User: How can a binder cover greasy side chains that lie among charged ones while giving those charges partners? My target is the RQC P-site tRNA stabilizing factor from Clostridia.

Target: MRLDKFLKLSRLIKRRTVAKEACDKGMVSVNGKVAKAGDILKVGDIIEIDFGTRVIKAEVLDLKEHALKEDAEKMYRLI

Starting binder: QGADDRLFDAFIAFLTGDNFDEEEEVDDEVIAEFARALFSIAARRRRRRISRRETRRELRRLIRRYRDKFGDRFRDFFALLDDDDDDDDER

The predicted pose of the binder on its target:
């Protein structure tokens, strides 16, 4: 699953275009390396979103597409 | 944390939150431009390329540029940026 799609489906960044821009500015890292919006995630990957004053760390738990917003929280675990 | 950190966090929450869910009627090109500008400011501030005062000035300019493009979603959110007289709240 593409990083930008994961960010949208997980609702960590709810619009894909916003997720793409965050990646382009170097604010999103996967496993300690700055990631691109098109990078492919796997279960167990560690995502870090660093906006400067606020940092979000999440472990990827599930990459299945879902239709319900309530399932978004099940895609990751906050660290 | 200062008032500029609170303002910046509010912008990030606004941009990444429910206000710009893909279910909302908002122009993606305008959102992308706004996000690009905001994240550019964030990146430069994170690397200390601009001061806190410059960061606030750039955020205020960004708000004025996009004030009318997001309609009422911006009005109540940006009431905190009426002018620069509130510099005493920058902590």
């Amino acid at each position: 699953m593409r990083l930008d799609k994961f960010l949208k489906l997980s609702r960590l960044i709810k619009r894909r275009t916003v997720a793409k821009e965050a990646c382009d500015k170097g604010m999103v890292s996967v496993n300690g390396k700055v990631a691109k919006a098109g990078d492919i995630l796997k279960v167990g990957d560690i995502i870090e979103i660093d906006f400067g004053t606020r940092v979000i760390k999440a472990e990827v738990l599930d990459l299945k597409e879902h239709a319900l917003k309530e399932d978004a929280e099940k895609m990751y675990r906050l660290i | 944390q200062g008032a500029d950190d609170r303002l910046f966090d509010a912008f990030i929450a606004f941009l990444t939150g429910d206000n710009f869910d893909e279910e909302e009627e908002v122009d993606d090109e305008v959102i992308a431009e706004f996000a690009r500008a905001l994240f550019s400011i964030a990146a430069r501030r994170r690397r200390r390329r601009i001061s806190r005062r410059e960061t606030r000035r750039e955020l205020r300019r960004l708000i004025r540029r996009y004030r009318d493009k997001f309609g009422d979603r911006f009005r109540d959110f940006f009431a905190l940026l009426d002018d620069d007289d509130d510099d005493d709240d920058e902590r």

Model: It has to match both kinds of surface. All structures and binding effects here are computed, not measured. In this 91-residue minibinder, helix 1 sets I12, L15 and T16 against target F51, V18 and I13. Helix 2 puts F39 among target V18, E21, A22, K25, M27 and F51, while binder R36 and R46 pair with target E21 and D50. Each candidate alters the baseline, the best binder so far.

User: Before I order E23→D + R36→Q + F39→W + A43→L, does it hurt binding?

Model: Yes, predicted binding suffers greatly, and no reliable pose emerges. Glutamine cannot keep the salt bridge to target E21, and tryptophan may crowd the space F39 fills, but neither change is tested alone.

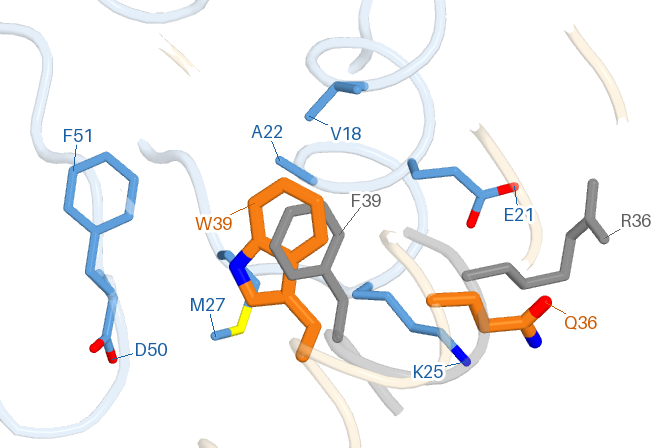
F39→W and R36→Q, old side chains gray and new ones orange, with target V18, E21, M27 and F51 in blue. Throughout, dashed lines are the polar contacts of just the one model drawn; the text goes by what most predictions agree on, which may be fewer bonds.

User: How does S40→T + A42→P affect the thermodynamic favourability of binding?

Model: It is predicted to go down. P42 gains contact with target F51 and G52, but binder R46 loses target G52 and its hydrogen bond to the D50 backbone. Proline probably distorts helix 2.

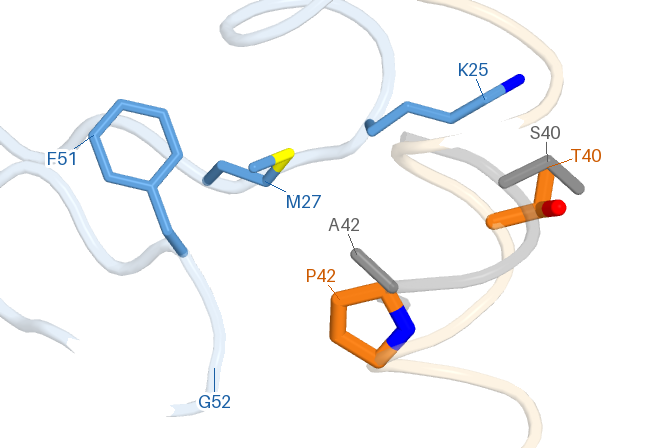
A42→P and S40→T near target K25, M27, F51 and G52.

User: Compared with the baseline, does D9→G + F39→I improve binding?

Model: No, predicted binding declines sharply, leaving the placement uncertain. Glycine removes the side chain at a position that hydrogen-bonds to target T53, and isoleucine may cover less surface than the ring.

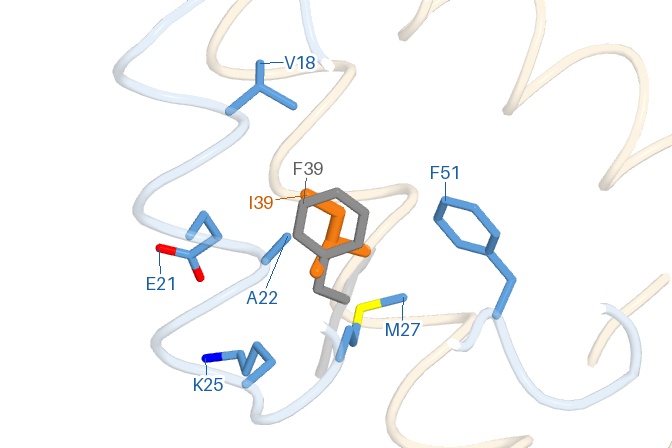
F39→I among target V18, A22, M27 and F51.

User: Would D5→N + D9→Q + F39→L + R46→K hurt binding?

Model: Yes, modelled binding suffers badly, with no dependable pose. The changes affect the ring and the partners of target T53 and D50 together, so blame cannot be assigned.

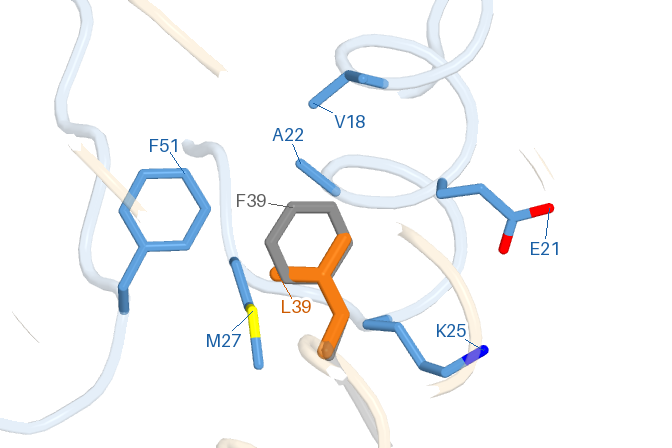
F39→L facing target V18, E21, M27 and F51.

User: What does F8→M + N19→D do to favourability?

Model: It is essentially unaffected in the prediction. M8 rests against target T53, which F8 only grazes, and loop position 19 still has no steady partner. Binder D18 loses its salt bridge to target K14, perhaps offsetting the gain.

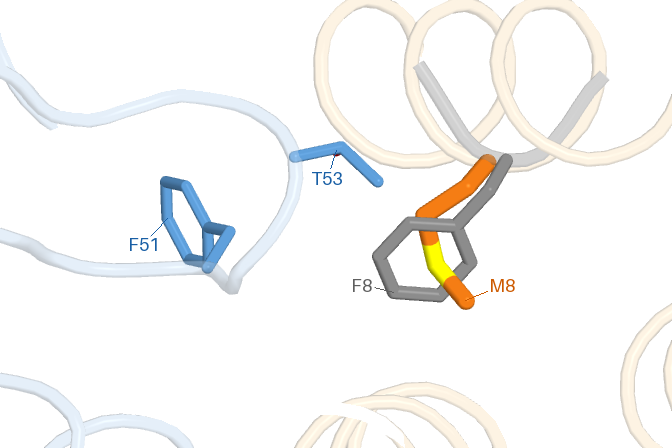
F8→M beside target F51 and T53.

User: Does V26→F + I31→A + A32→L + F39→I bind better than the baseline?

Model: No, predicted binding declines. F26 and L32 settle against target R15 and T17, but I39 misses target V18 and F51. The binder shifts, losing the hydrogen bonds from its D9 and T16 to target T53 and K14. The new packing apparently cannot compensate.

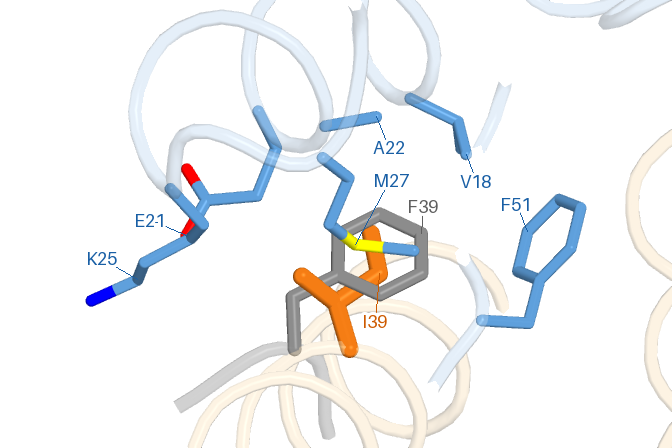
F39→I with target V18, K25, M27 and F51.

User: Is L15→E + T16→E + A32→Y + R46→N harmful to binding?

Model: Yes, the predicted loss is large, and no trustworthy complex results. The glutamates would bring charge against nonpolar target V18 and I13, while asparagine gives up the salt bridge to target D50. Either could contribute.

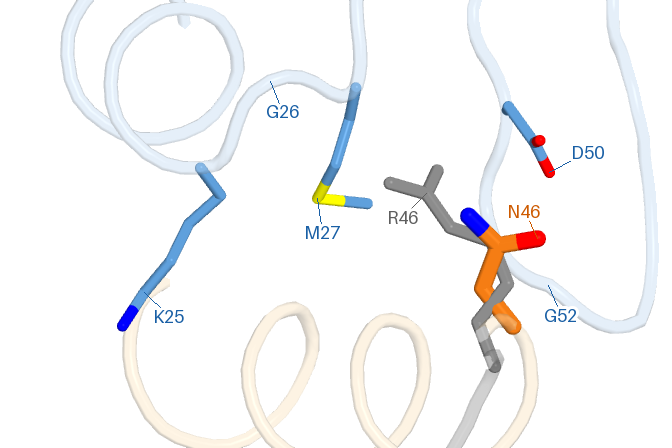
R46→N near target M27, D50 and G52.

User: How does favourability respond to A13→I + L15→V + E29→G + R46→K?

Model: It is predicted to go up, and all four changes enter the baseline. K46 keeps the salt bridge to target D50 without arginine's hydrogen bond to the backbone. V15 still meets target V18, and binder I13 brushes target R54. Elsewhere, binder F8, A35 and D21 engage target T53, V18 and K69, respectively. This suggests a better overall fit, with no single change isolated.

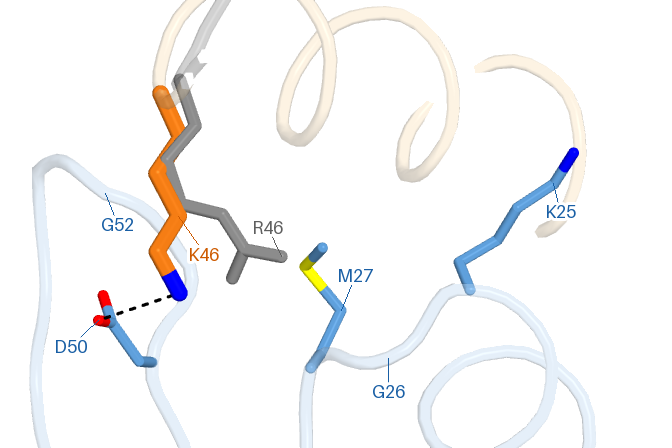
R46→K near target K25, D50 and G52.

User: Against that baseline, does F8→L + V15→L + E22→G + A42→V improve binding?

Model: No, predicted binding is on a par, so the baseline stays. V42 nestles against target M27 and F51, but L8 lets go of target T53. G22 trades a salt bridge with target K8 for a backbone hydrogen bond to target R15. Gains and losses may cancel.

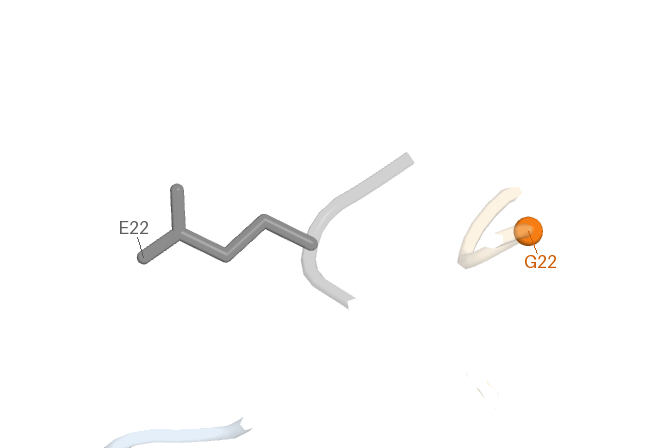
E22→G, with the old binder laid onto the new pose and no target residue close enough to draw.

User: If I order I12→W + D18→W + V26→D + K46→H, does binding suffer?

Model: Yes, severely in the prediction, which settles on no pose. Tryptophan may be too bulky where binder I12 meets target F51 and R54. The salt bridges from binder D18 to target R11 and K14 cannot persist, and mostly neutral histidine is probably a poorer partner for target D50.

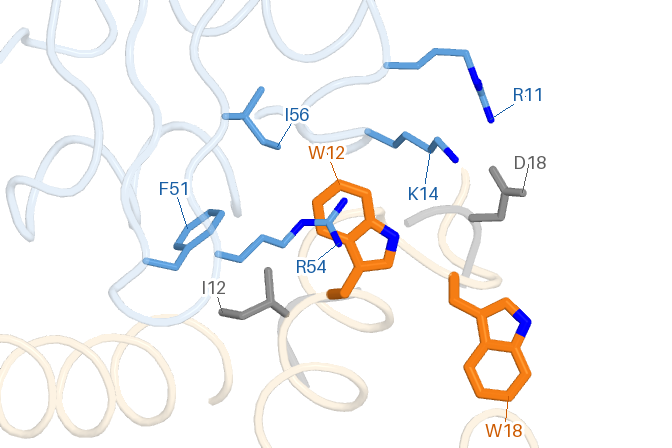
I12→W and D18→W laid onto the earlier pose, near target R11, K14, F51 and R54.

User: Which way does I12→A + E22→Y + D28→N + F39→L move favourability?

Model: Far down, by prediction, with no credible bound arrangement. Both I12 and F39 touch target F51, so shrinking them may leave it poorly covered. The acids that pair with target K8 and R15 also disappear.

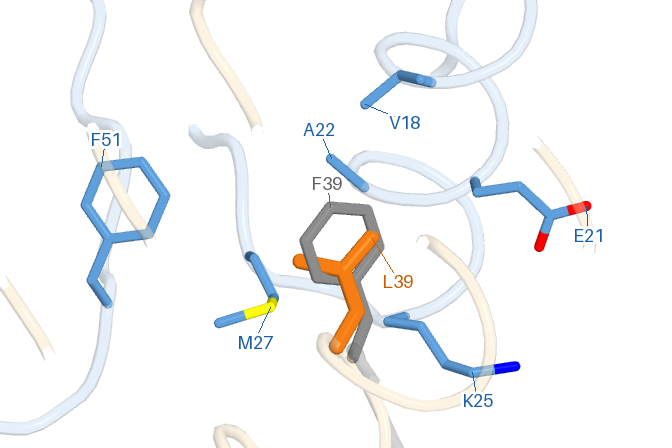
F39→L among target A22, K25, M27 and F51.

User: Does the F8→L + G17→Q version improve on the baseline?

Model: Yes, predicted binding improves greatly, and both changes carry forward. G17 only skims target K14, whereas Q17 hydrogen-bonds to the backbone of target R11 and L12 and uses its own backbone to bond to K14. L8 keeps contact with target T53, and binder I13 and T16 gain packing against target R54 and F51, although binder D18 loses its salt bridges. Glutamine's amide suits exposed backbone groups and is the likelier cause, since F8→L also appears in a neutral candidate, but it is not isolated.

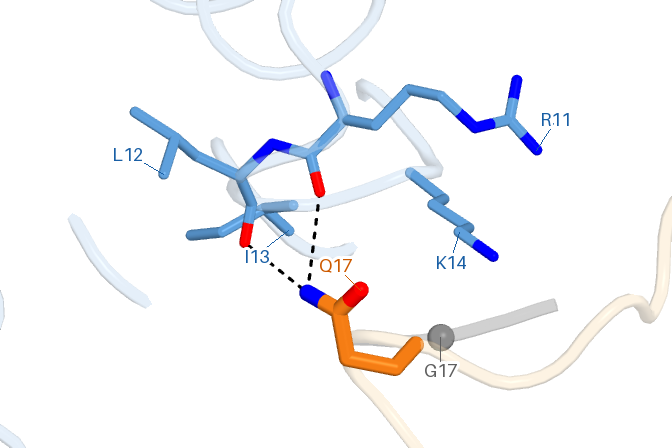
G17→Q beside target R11, L12, I13 and K14.

User: Would ordering L8→S + T16→W cost me binding?

Model: Yes, predicted binding suffers heavily. T16 lies against target I13 and F51 and bonds backbone to backbone with target K14. W16 holds no stable contact, suggesting that it does not fit. S8 scarcely reaches target T53, and binder Q17 loses its bond to target R11.

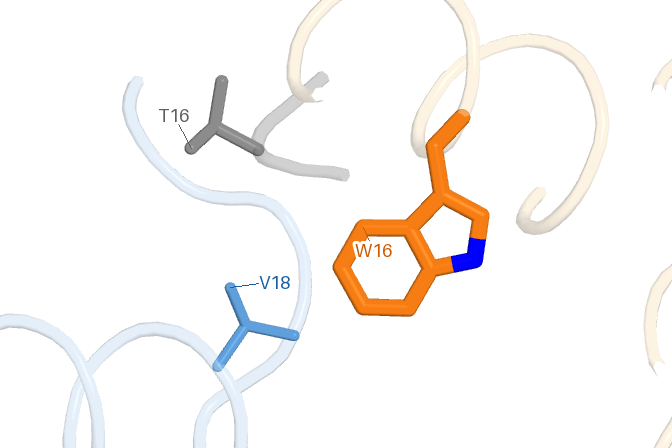
T16→W near target V18, with the old binder laid onto the new pose.

User: How is favourability affected by F20→N + D21→N?

Model: It is predicted to stay about level, and the baseline stands. Both loop positions lose touch with target R15, including the D21 salt bridge. That pairing seems dispensable, perhaps because binder D28 also serves R15.

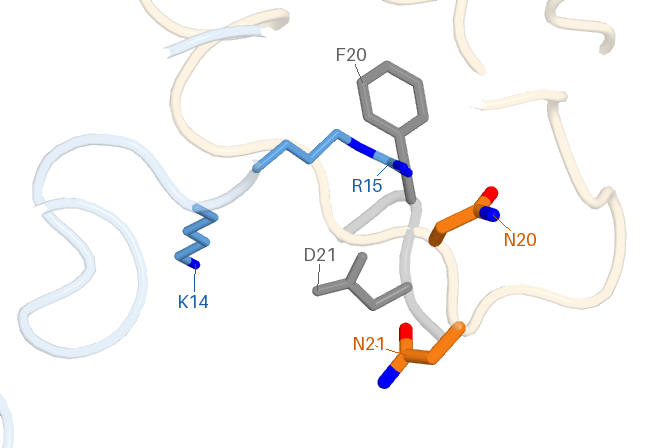
F20→N and D21→N near target K14 and R15.

User: Is binding better than the baseline with L8→Q + A32→Y?

Model: No, computed binding declines steeply, and the pose is unresolved. Polar glutamine may replace leucine poorly against target T53, or tyrosine may crowd target T17 and E21, which alanine just grazes. The contacts cannot separate these explanations.

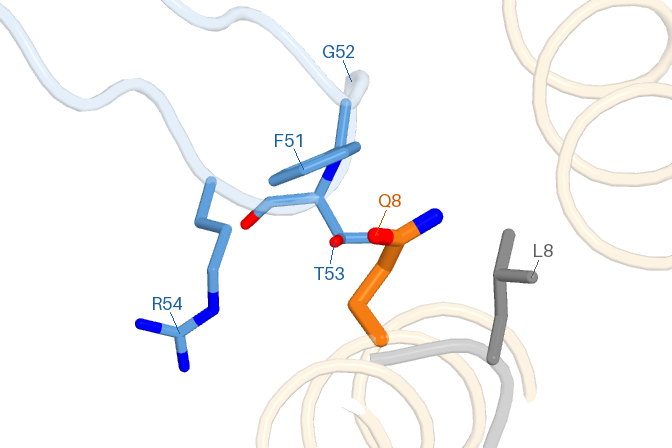
L8→Q laid onto the earlier pose, near target F51, G52, T53 and R54.

User: Before D5→E + D9→N + A32→T + F39→Y goes on the order sheet, does it hurt binding?

Model: Yes, predicted binding suffers, despite new contacts from E5 to target T53 and from T32 to target T17 and E21. N9 lacks aspartate's hydrogen bond to target T53 and salt bridge to target R54. Y39 hydrogen-bonds to the backbone of target V18 but no longer packs against that residue. Either loss might outweigh the additions.

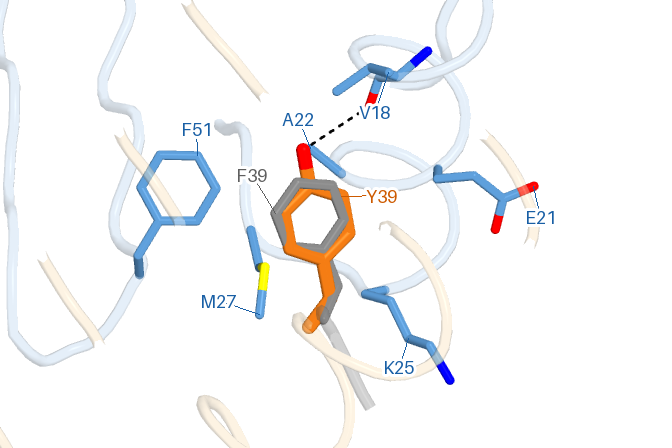
F39→Y among target V18, E21, M27 and F51.

User: Which design comes out best overall?

Model: The one carrying F8→L + A13→I + L15→V + G17→Q + E29→G + R46→K. It is predicted to bind far better than the start, with a confidently modelled interface.

Its sequence: QGADDRLLDAFIIFVTQDNFDEEEEVDDGVIAEFARALFSIAARRKRRRISRRETRRELRRLIRRYRDKFGDRFRDFFALLDDDDDDDDER

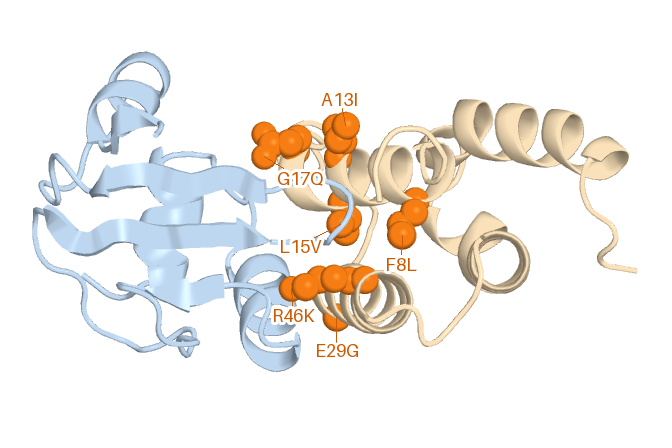
The whole final complex, target pale blue and binder pale orange, with side chains that differ from the start as orange spheres.

User: What does this target want from a binder?

Model: The predictions favour a nonpolar centre with polar partners around it. Binder F39, I12, V15 and T16 cover the patch formed by target I13, V18, M27 and F51, while binder L8 and I13 extend the packing to target T53 and R54. At the edge, the best design offers glutamine at 17 to the target backbone, acids at 9 and 28 to target R54 and R15, and bases at 36 and 46 to target E21 and D50. Binder loop positions 19 to 21 look tolerant.

The predictions favour keeping phenylalanine at 39, since every candidate replacing it fares worse. They also argue against bulky aromatics at 12, 16 or 32, acids at 15 and 16, polar residues at 8, proline within helix 2, and losing the charge at 46. Because every candidate combines changes, these preferences remain inferences.